# Fitting a nanobody to a fibronectin type-III domain of usherin

The binder covers a surface made mostly of β-strands on a fibronectin type-III domain of human usherin, where aromatic and aliphatic side chains lie among polar and charged ones.

Target sequence: GLRNFIVEQKENGRALLLQWSEPMRTNGVIKTYNIFSDGFLEYSGLNRQFLFRRLDPFTLYTLTLEACTRAGCAHSAPQPLWTDEA

Starting nanobody: QVQLVESGGGVVQPGRSLRLSCAASGSISDVKVMGWYRQAPGKQRELVASIIIVINRPNYADSVKGRFTISRDNSKNTMYLQMNSLKPEDTAVYYCYAVRYVEREGGYTEPITYWGQGTQVTVSS

Folding the sequences together gives this model.
Amino acid sequence: GLRNFIVEQKENGRALLLQWSEPMRTNGVIKTYNIFSDGFLEYSGLNRQFLFRRLDPFTLYTLTLEACTRAGCAHSAPQPLWTDEA
Amino acid sequence: QVQLVESGGGVVQPGRSLRLSCAASGSISDVKVMGWYRQAPGKQRELVASIIIVINRPNYADSVKGRFTISRDNSKNTMYLQMNSLKPEDTAVYYCYAVRYVEREGGYTEPITYWGQGTQVTVSS
């Protein structure tokens, strides 16, 4: 299954640098990774690092990672993440 | 560079339909997401619909589900928004958008978002 994000605070609480691993098991070649924040798509691509910018400090964001192949998509559990205070 | 040109806006009565078009040109081969935002006067811009290109999967705001349909014609590099059962609250400037992701030093990615100039949709009796 999909693992949680490794998270680094950036820009004094206004960005999160997100990293993740390839899934241990896949049902084919990964076509894309998608990241959702509270239901909104923020990233789609094959790079496993994403700088999630323009965030509010000291704010809760609930993120979900999705990995998609020809067979379909698998989702992580929602991961609640707080930004630092400014 | 990605260029986006919207068309198809206008004034219609409630319950009628409009079809918006967004013609894309430039460095479009690495665009990952396309879609539509809208903004009414004095309000924040809101997502209407988007599509993740590589998996051809649309996503819709709750307020438009079942009424609006996003689609693409790859042969013309054009995206469409079919808007049925229009309501006065759908009145807004509609913006086509496209997103690329670029790698930066340090190995991370970040988005570059391109916007069209907008097309006005007005729903009134």

Numbering runs sequentially along each chain, without an antibody scheme. Every structure and every effect on binding here comes from computational prediction, and none is measured. Each design makes changes to the incumbent, the best binder so far.

## Design 1

What does N59S+Y101K+T109I do to the starting nanobody?

It is predicted to weaken binding greatly, and no reliable pose emerges. In the incumbent, CDR3's Y101 lies against target E42, Y43, S44 and F50, while the binder's T109 pairs its backbone with target Q49 and L51. N59 in CDR2 has no steady contact, so the CDR3 changes are the likelier causes.

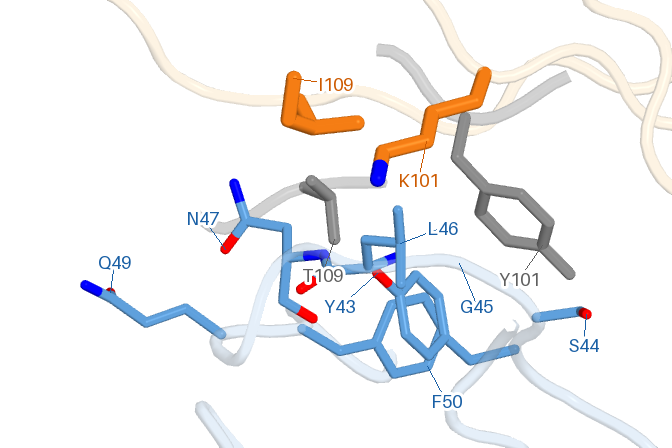
T109I and Y101K overlaid on the incumbent's pose, with old side chains gray, new ones orange and target residues, including Y43, N47 and F50, blue. Each close-up shows one of several predicted models, with close polar atoms joined by dashes; a bond that most other predictions lack is treated as absent in the text.

## Design 2

Does E103T, in CDR3, make a difference?

The change is predicted to be neutral, and the incumbent stays. Glutamate and threonine both only graze target N47.

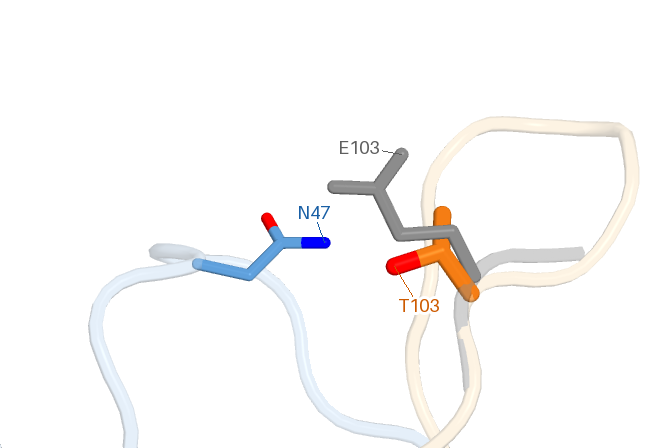
E103T beside target N47.

## Design 3

How does I28V, in CDR1, fare?

Computed binding hardly moves, so I28 remains. Neither side chain makes lasting contact with the target.

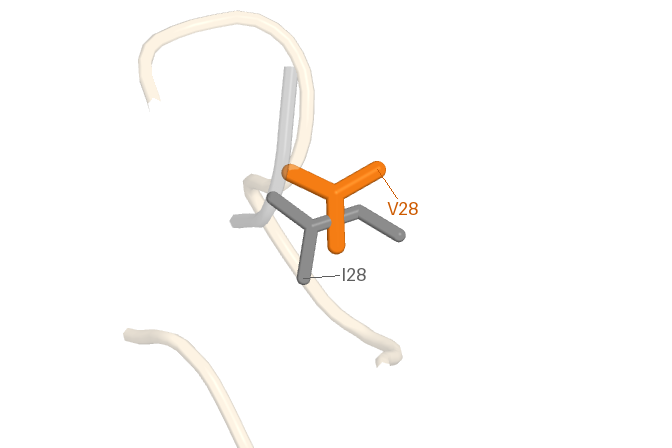
I28V, with no target residue near enough to show.

## Design 4

What follows from I55Q+R57Y+Y108L?

The modelled interaction gets much weaker, leaving the binder's placement uncertain. In the incumbent's CDR2, I55 rests on target C68 and R57 forms a salt bridge with target E66, while CDR3's Y108 covers target L17, Q49 and L51. Tyrosine cannot replace arginine's charge, but any of the three changes could contribute.

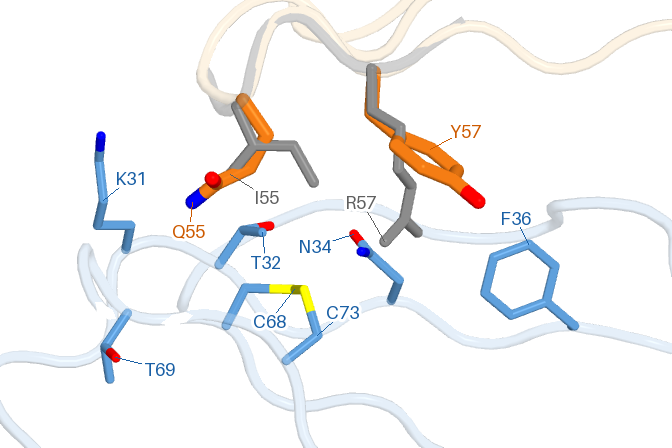
R57Y and I55Q overlaid on the incumbent's pose, near target N34, F36 and C68.

## Design 5

How does the complex respond to Y101T+Y108L+E110S?

This set is predicted to destabilize it severely, and the new contacts cannot be read with confidence. CDR3 gives up two aromatic rings and the salt bridge from E110 to target R53, losses that cannot be weighed separately here.

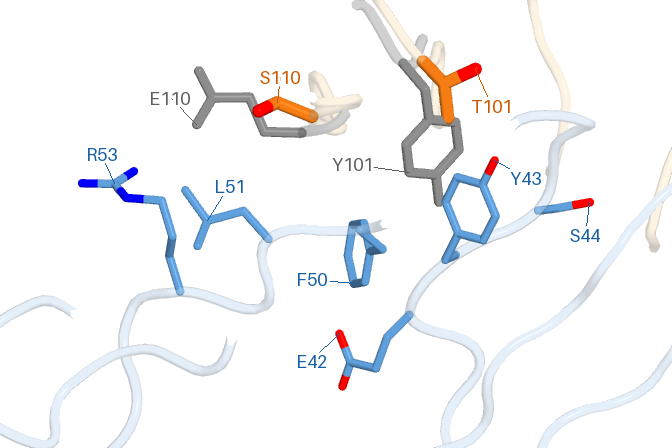
Y101T and E110S near target Y43, F50 and R53.

## Design 6

Where does K32L+R57V+P111M take binding?

Computed binding goes down sharply, with no trustworthy pose. Beforehand, CDR1's K32 brushes target S44 and CDR3's P111 leans on target F50. As in design 4, the binder loses the arginine that pairs with target E66, a plausible but unproven common cause.

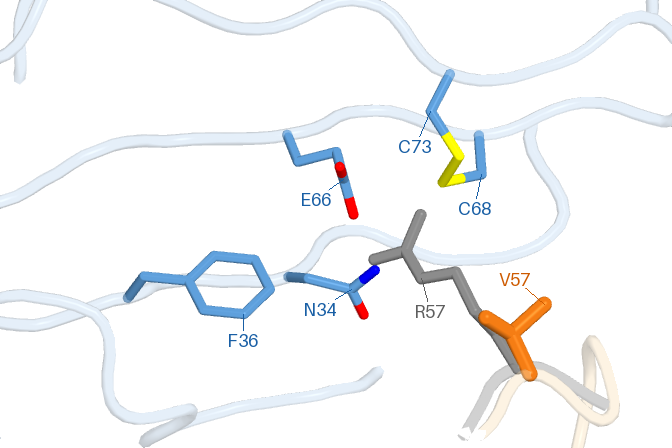
R57V overlaid on the incumbent's pose, near target F36, E66 and C68.

## Design 7

What is the effect of E103D+Y108R?

The pair is predicted to be strongly deleterious, and the binder finds no dependable position. Since its E103 only skims target N47, suspicion falls on Y108R, which would put a charge beside the nonpolar target L17 and L51.

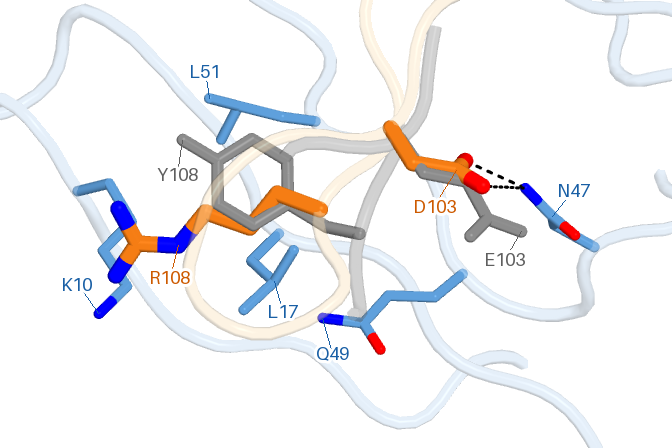
Y108R and E103D near target L17, N47 and L51.

## Design 8

What happens with Y101M alone?

It is predicted to weaken binding drastically, leaving no convincing pose. Methionine is hydrophobic, but lacks the flat ring that meets target Y43 and F50 and the hydroxyl that bonds to the backbone of target E42 and S44. Hydrophobicity alone seems insufficient.

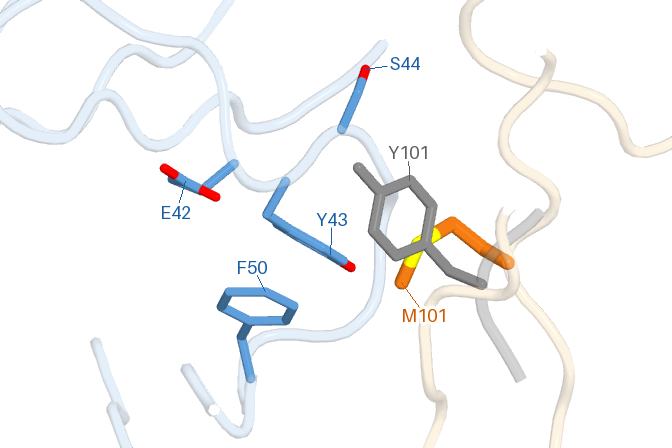
Y101M overlaid on the incumbent's pose, among target E42, Y43, S44 and F50.

## Design 9

How does V99T+T109D, in CDR3, compare with the incumbent?

It is predicted to strengthen binding and becomes the new incumbent. The binder's D109 keeps the backbone pairing with target Q49 and L51, and trades threonine's side-chain bond to the Q49 backbone for hydrogen bonds to target Y43 and N47. A carboxylate suits those donors well. Binder position 99 has no steady contact before or after, so T109D is the likelier contributor, though it is not tested alone.

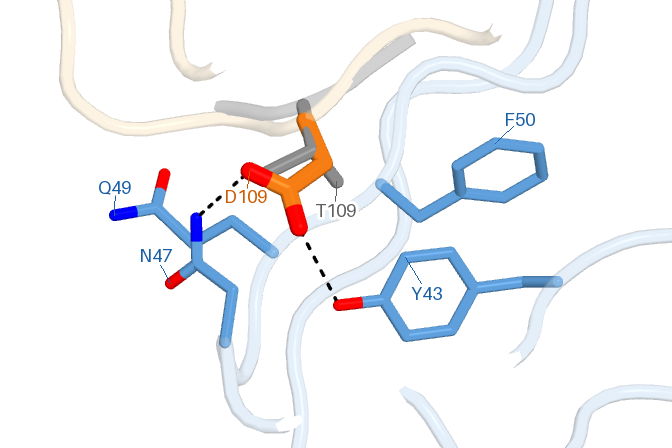
T109D among target Y43, N47, Q49 and F50.

## Design 10

What does Y101H do on this background?

The modelled interaction gets far weaker, and its geometry is unresolved. Histidine offers a polar ring, but a shorter one, which may be unable to reach the backbone of target E42 while nestling against target Y43, S44 and F50 as tyrosine does.

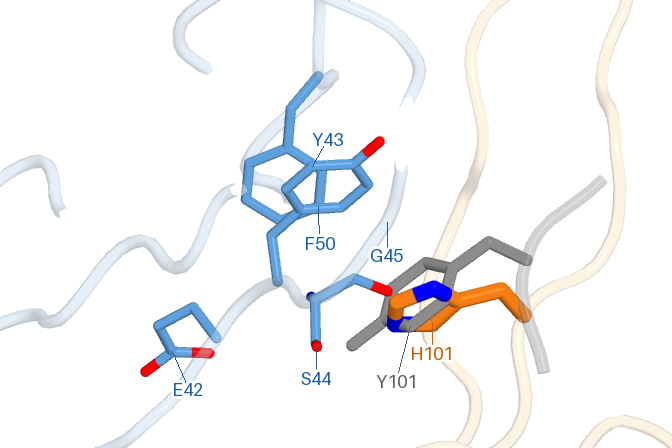
Y101H among target E42, Y43, S44 and F50.

## Design 11

What comes of V54E+D109Y?

Together they are predicted to destabilize the complex heavily, with no reliable arrangement remaining. A bulky ring replaces the aspartate bonded to target Y43 and N47, and a charge replaces the CDR2 valine lying against target K31 and T32. Either could spoil the fit.

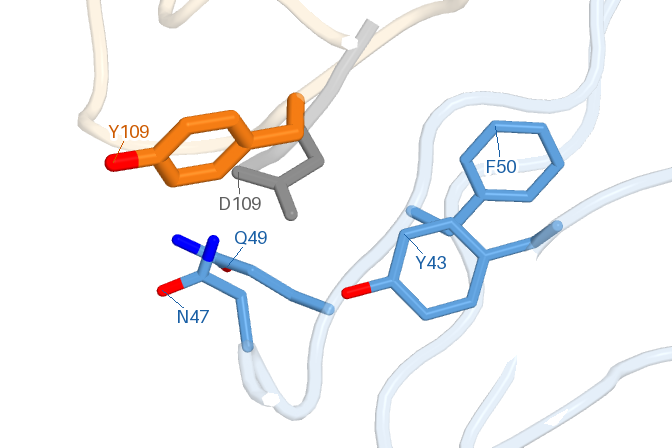
D109Y near target Y43, N47, Q49 and F50.

## Design 12

Does V33L+Y108Q shift the balance?

Computed binding stays about level, and the incumbent is retained. In CDR1, leucine meets target L41 as valine does. The binder's Q108 keeps target L17 and Q49 and exchanges L51 for F50, while its K32 settles against target S44. An aromatic ring therefore appears dispensable at 108, at least alongside V33L.

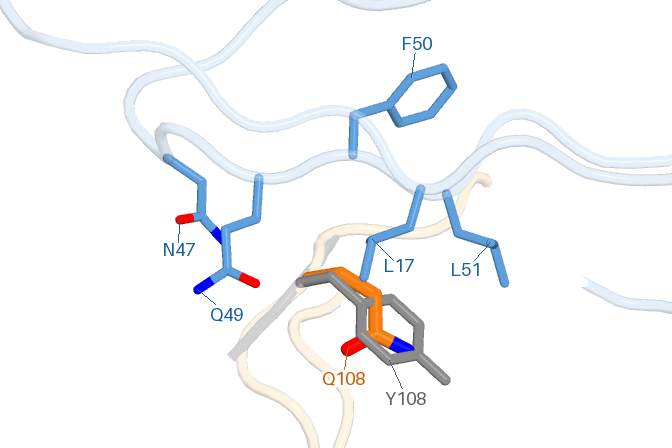
Y108Q near target L17, Q49, F50 and L51.

## Design 13

What does E103T do now that V99T+T109D is in place?

This time it is predicted to be beneficial, and it joins the incumbent. Both side chains still make only glancing contact with target N47, so the contacts explain neither the gain nor the difference from design 2.

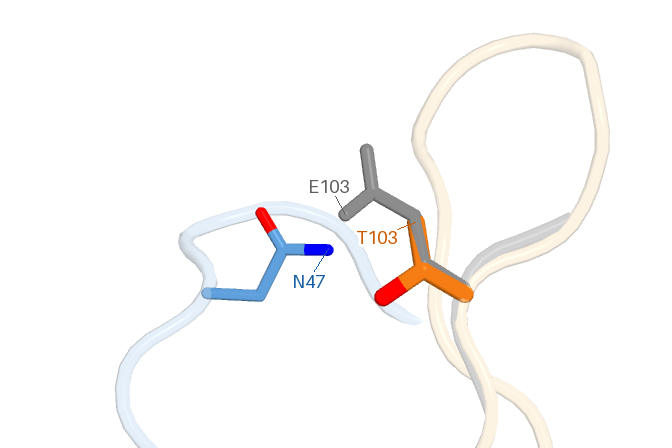
E103T next to target N47.

## Design 14

How does K32N+G106S+Y108D turn out?

Computed binding goes down, and the changes are dropped. The binder's N32 adds a hydrogen bond to the backbone of target S44, and its S106, like glycine, scarcely reaches target Q49. Binder D108 touches target L17, Q49 and F50 but leaves L51, while binder P111 loses target F50. The tolerated glutamine at 108 has the same partners, which suggests that charge beside this largely nonpolar patch is costly.

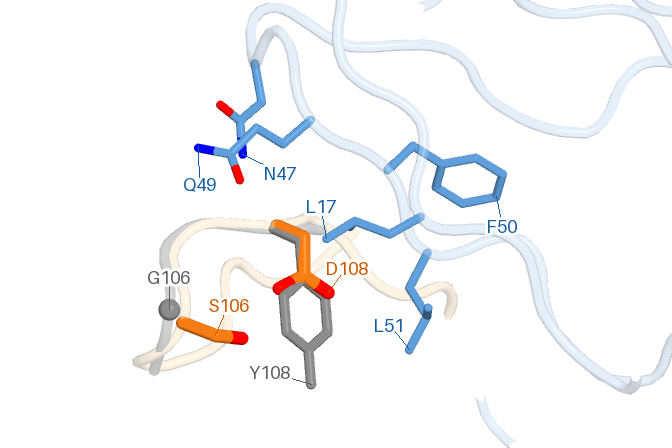
Y108D and G106S near target L17, Q49, F50 and L51.

## Design 15

What does K32N do by itself?

It is predicted to be neutral and is not kept. The bond to the backbone of target S44 appears again, binder P111 again leaves target F50, and binder I55 gains target T32. The decline in design 14 thus probably involves Y108D or G106S.

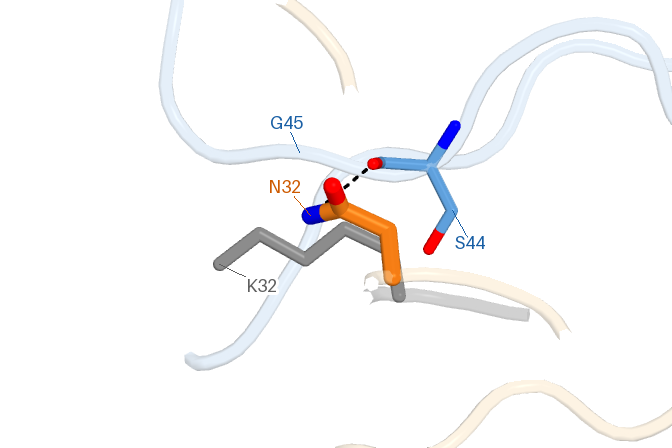
K32N beside target S44 and G45.

## Design 16

What is the result of V54A+E110D+P111R?

The set is predicted to stabilize the complex and becomes the incumbent. The binder's D110 forms a salt bridge with target R53, which E110 by this stage only brushes. Binder R111 exchanges proline's contact with target F50 for a salt bridge with target E42. The smaller A54 keeps target T32 but loses K31, and binder Y101 regains its bond to the backbone of target S44. Matched charges plausibly drive the gain, though no change is isolated.

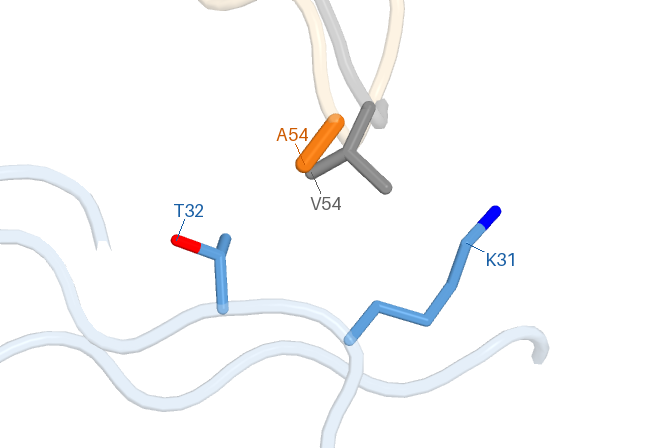
V54A beside target K31 and T32.

## The final design

Design 16 is the best overall. It carries V54A+V99T+E103T+T109D+E110D+P111R, its interface is modelled with confidence, and its predicted binding is far stronger than that of the starting nanobody.

Final sequence: QVQLVESGGGVVQPGRSLRLSCAASGSISDVKVMGWYRQAPGKQRELVASIIIAINRPNYADSVKGRFTISRDNSKNTMYLQMNSLKPEDTAVYYCYATRYVTREGGYDDRITYWGQGTQVTVSS

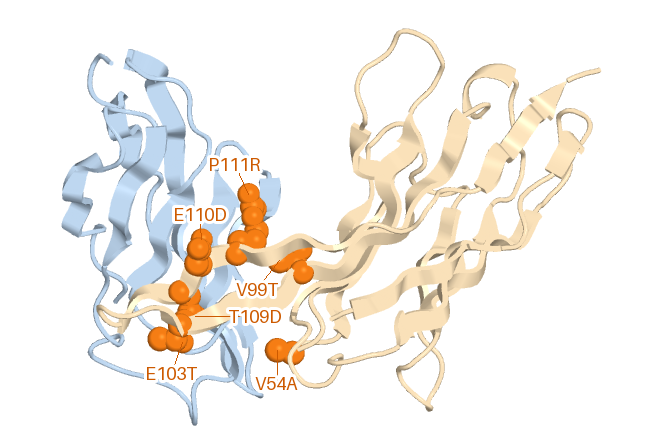
The final complex, with the target pale blue, the binder pale orange and side chains that differ from the start as orange spheres.

## What this target wants from a binder

The predictions favor an interface carried mainly by CDR3. The clearest preference is for tyrosine at 101, which combines packing against target Y43 and F50 with hydrogen bonds to the target backbone. Aspartate at 109 appears well suited to target Y43 and N47, while its backbone pairs with target Q49 and L51.

Around these, the favored design matches charges: binder R57 with target E66, D110 with target R53, and R111 with target E42. Support for these pairs comes only from combined changes. Nonpolar binder residues complete the surface, with V33 and I52 on target L41, A54 on target T32 and I55 on target C68. Binder position 108 accepts tyrosine or glutamine, and threonine at 103 is favored only on the later background.

The predictions argue most directly against replacing binder Y101, even with methionine or histidine. More tentatively, they disfavor a charge at 108, a bulky ring at 109 and the loss of arginine at 57.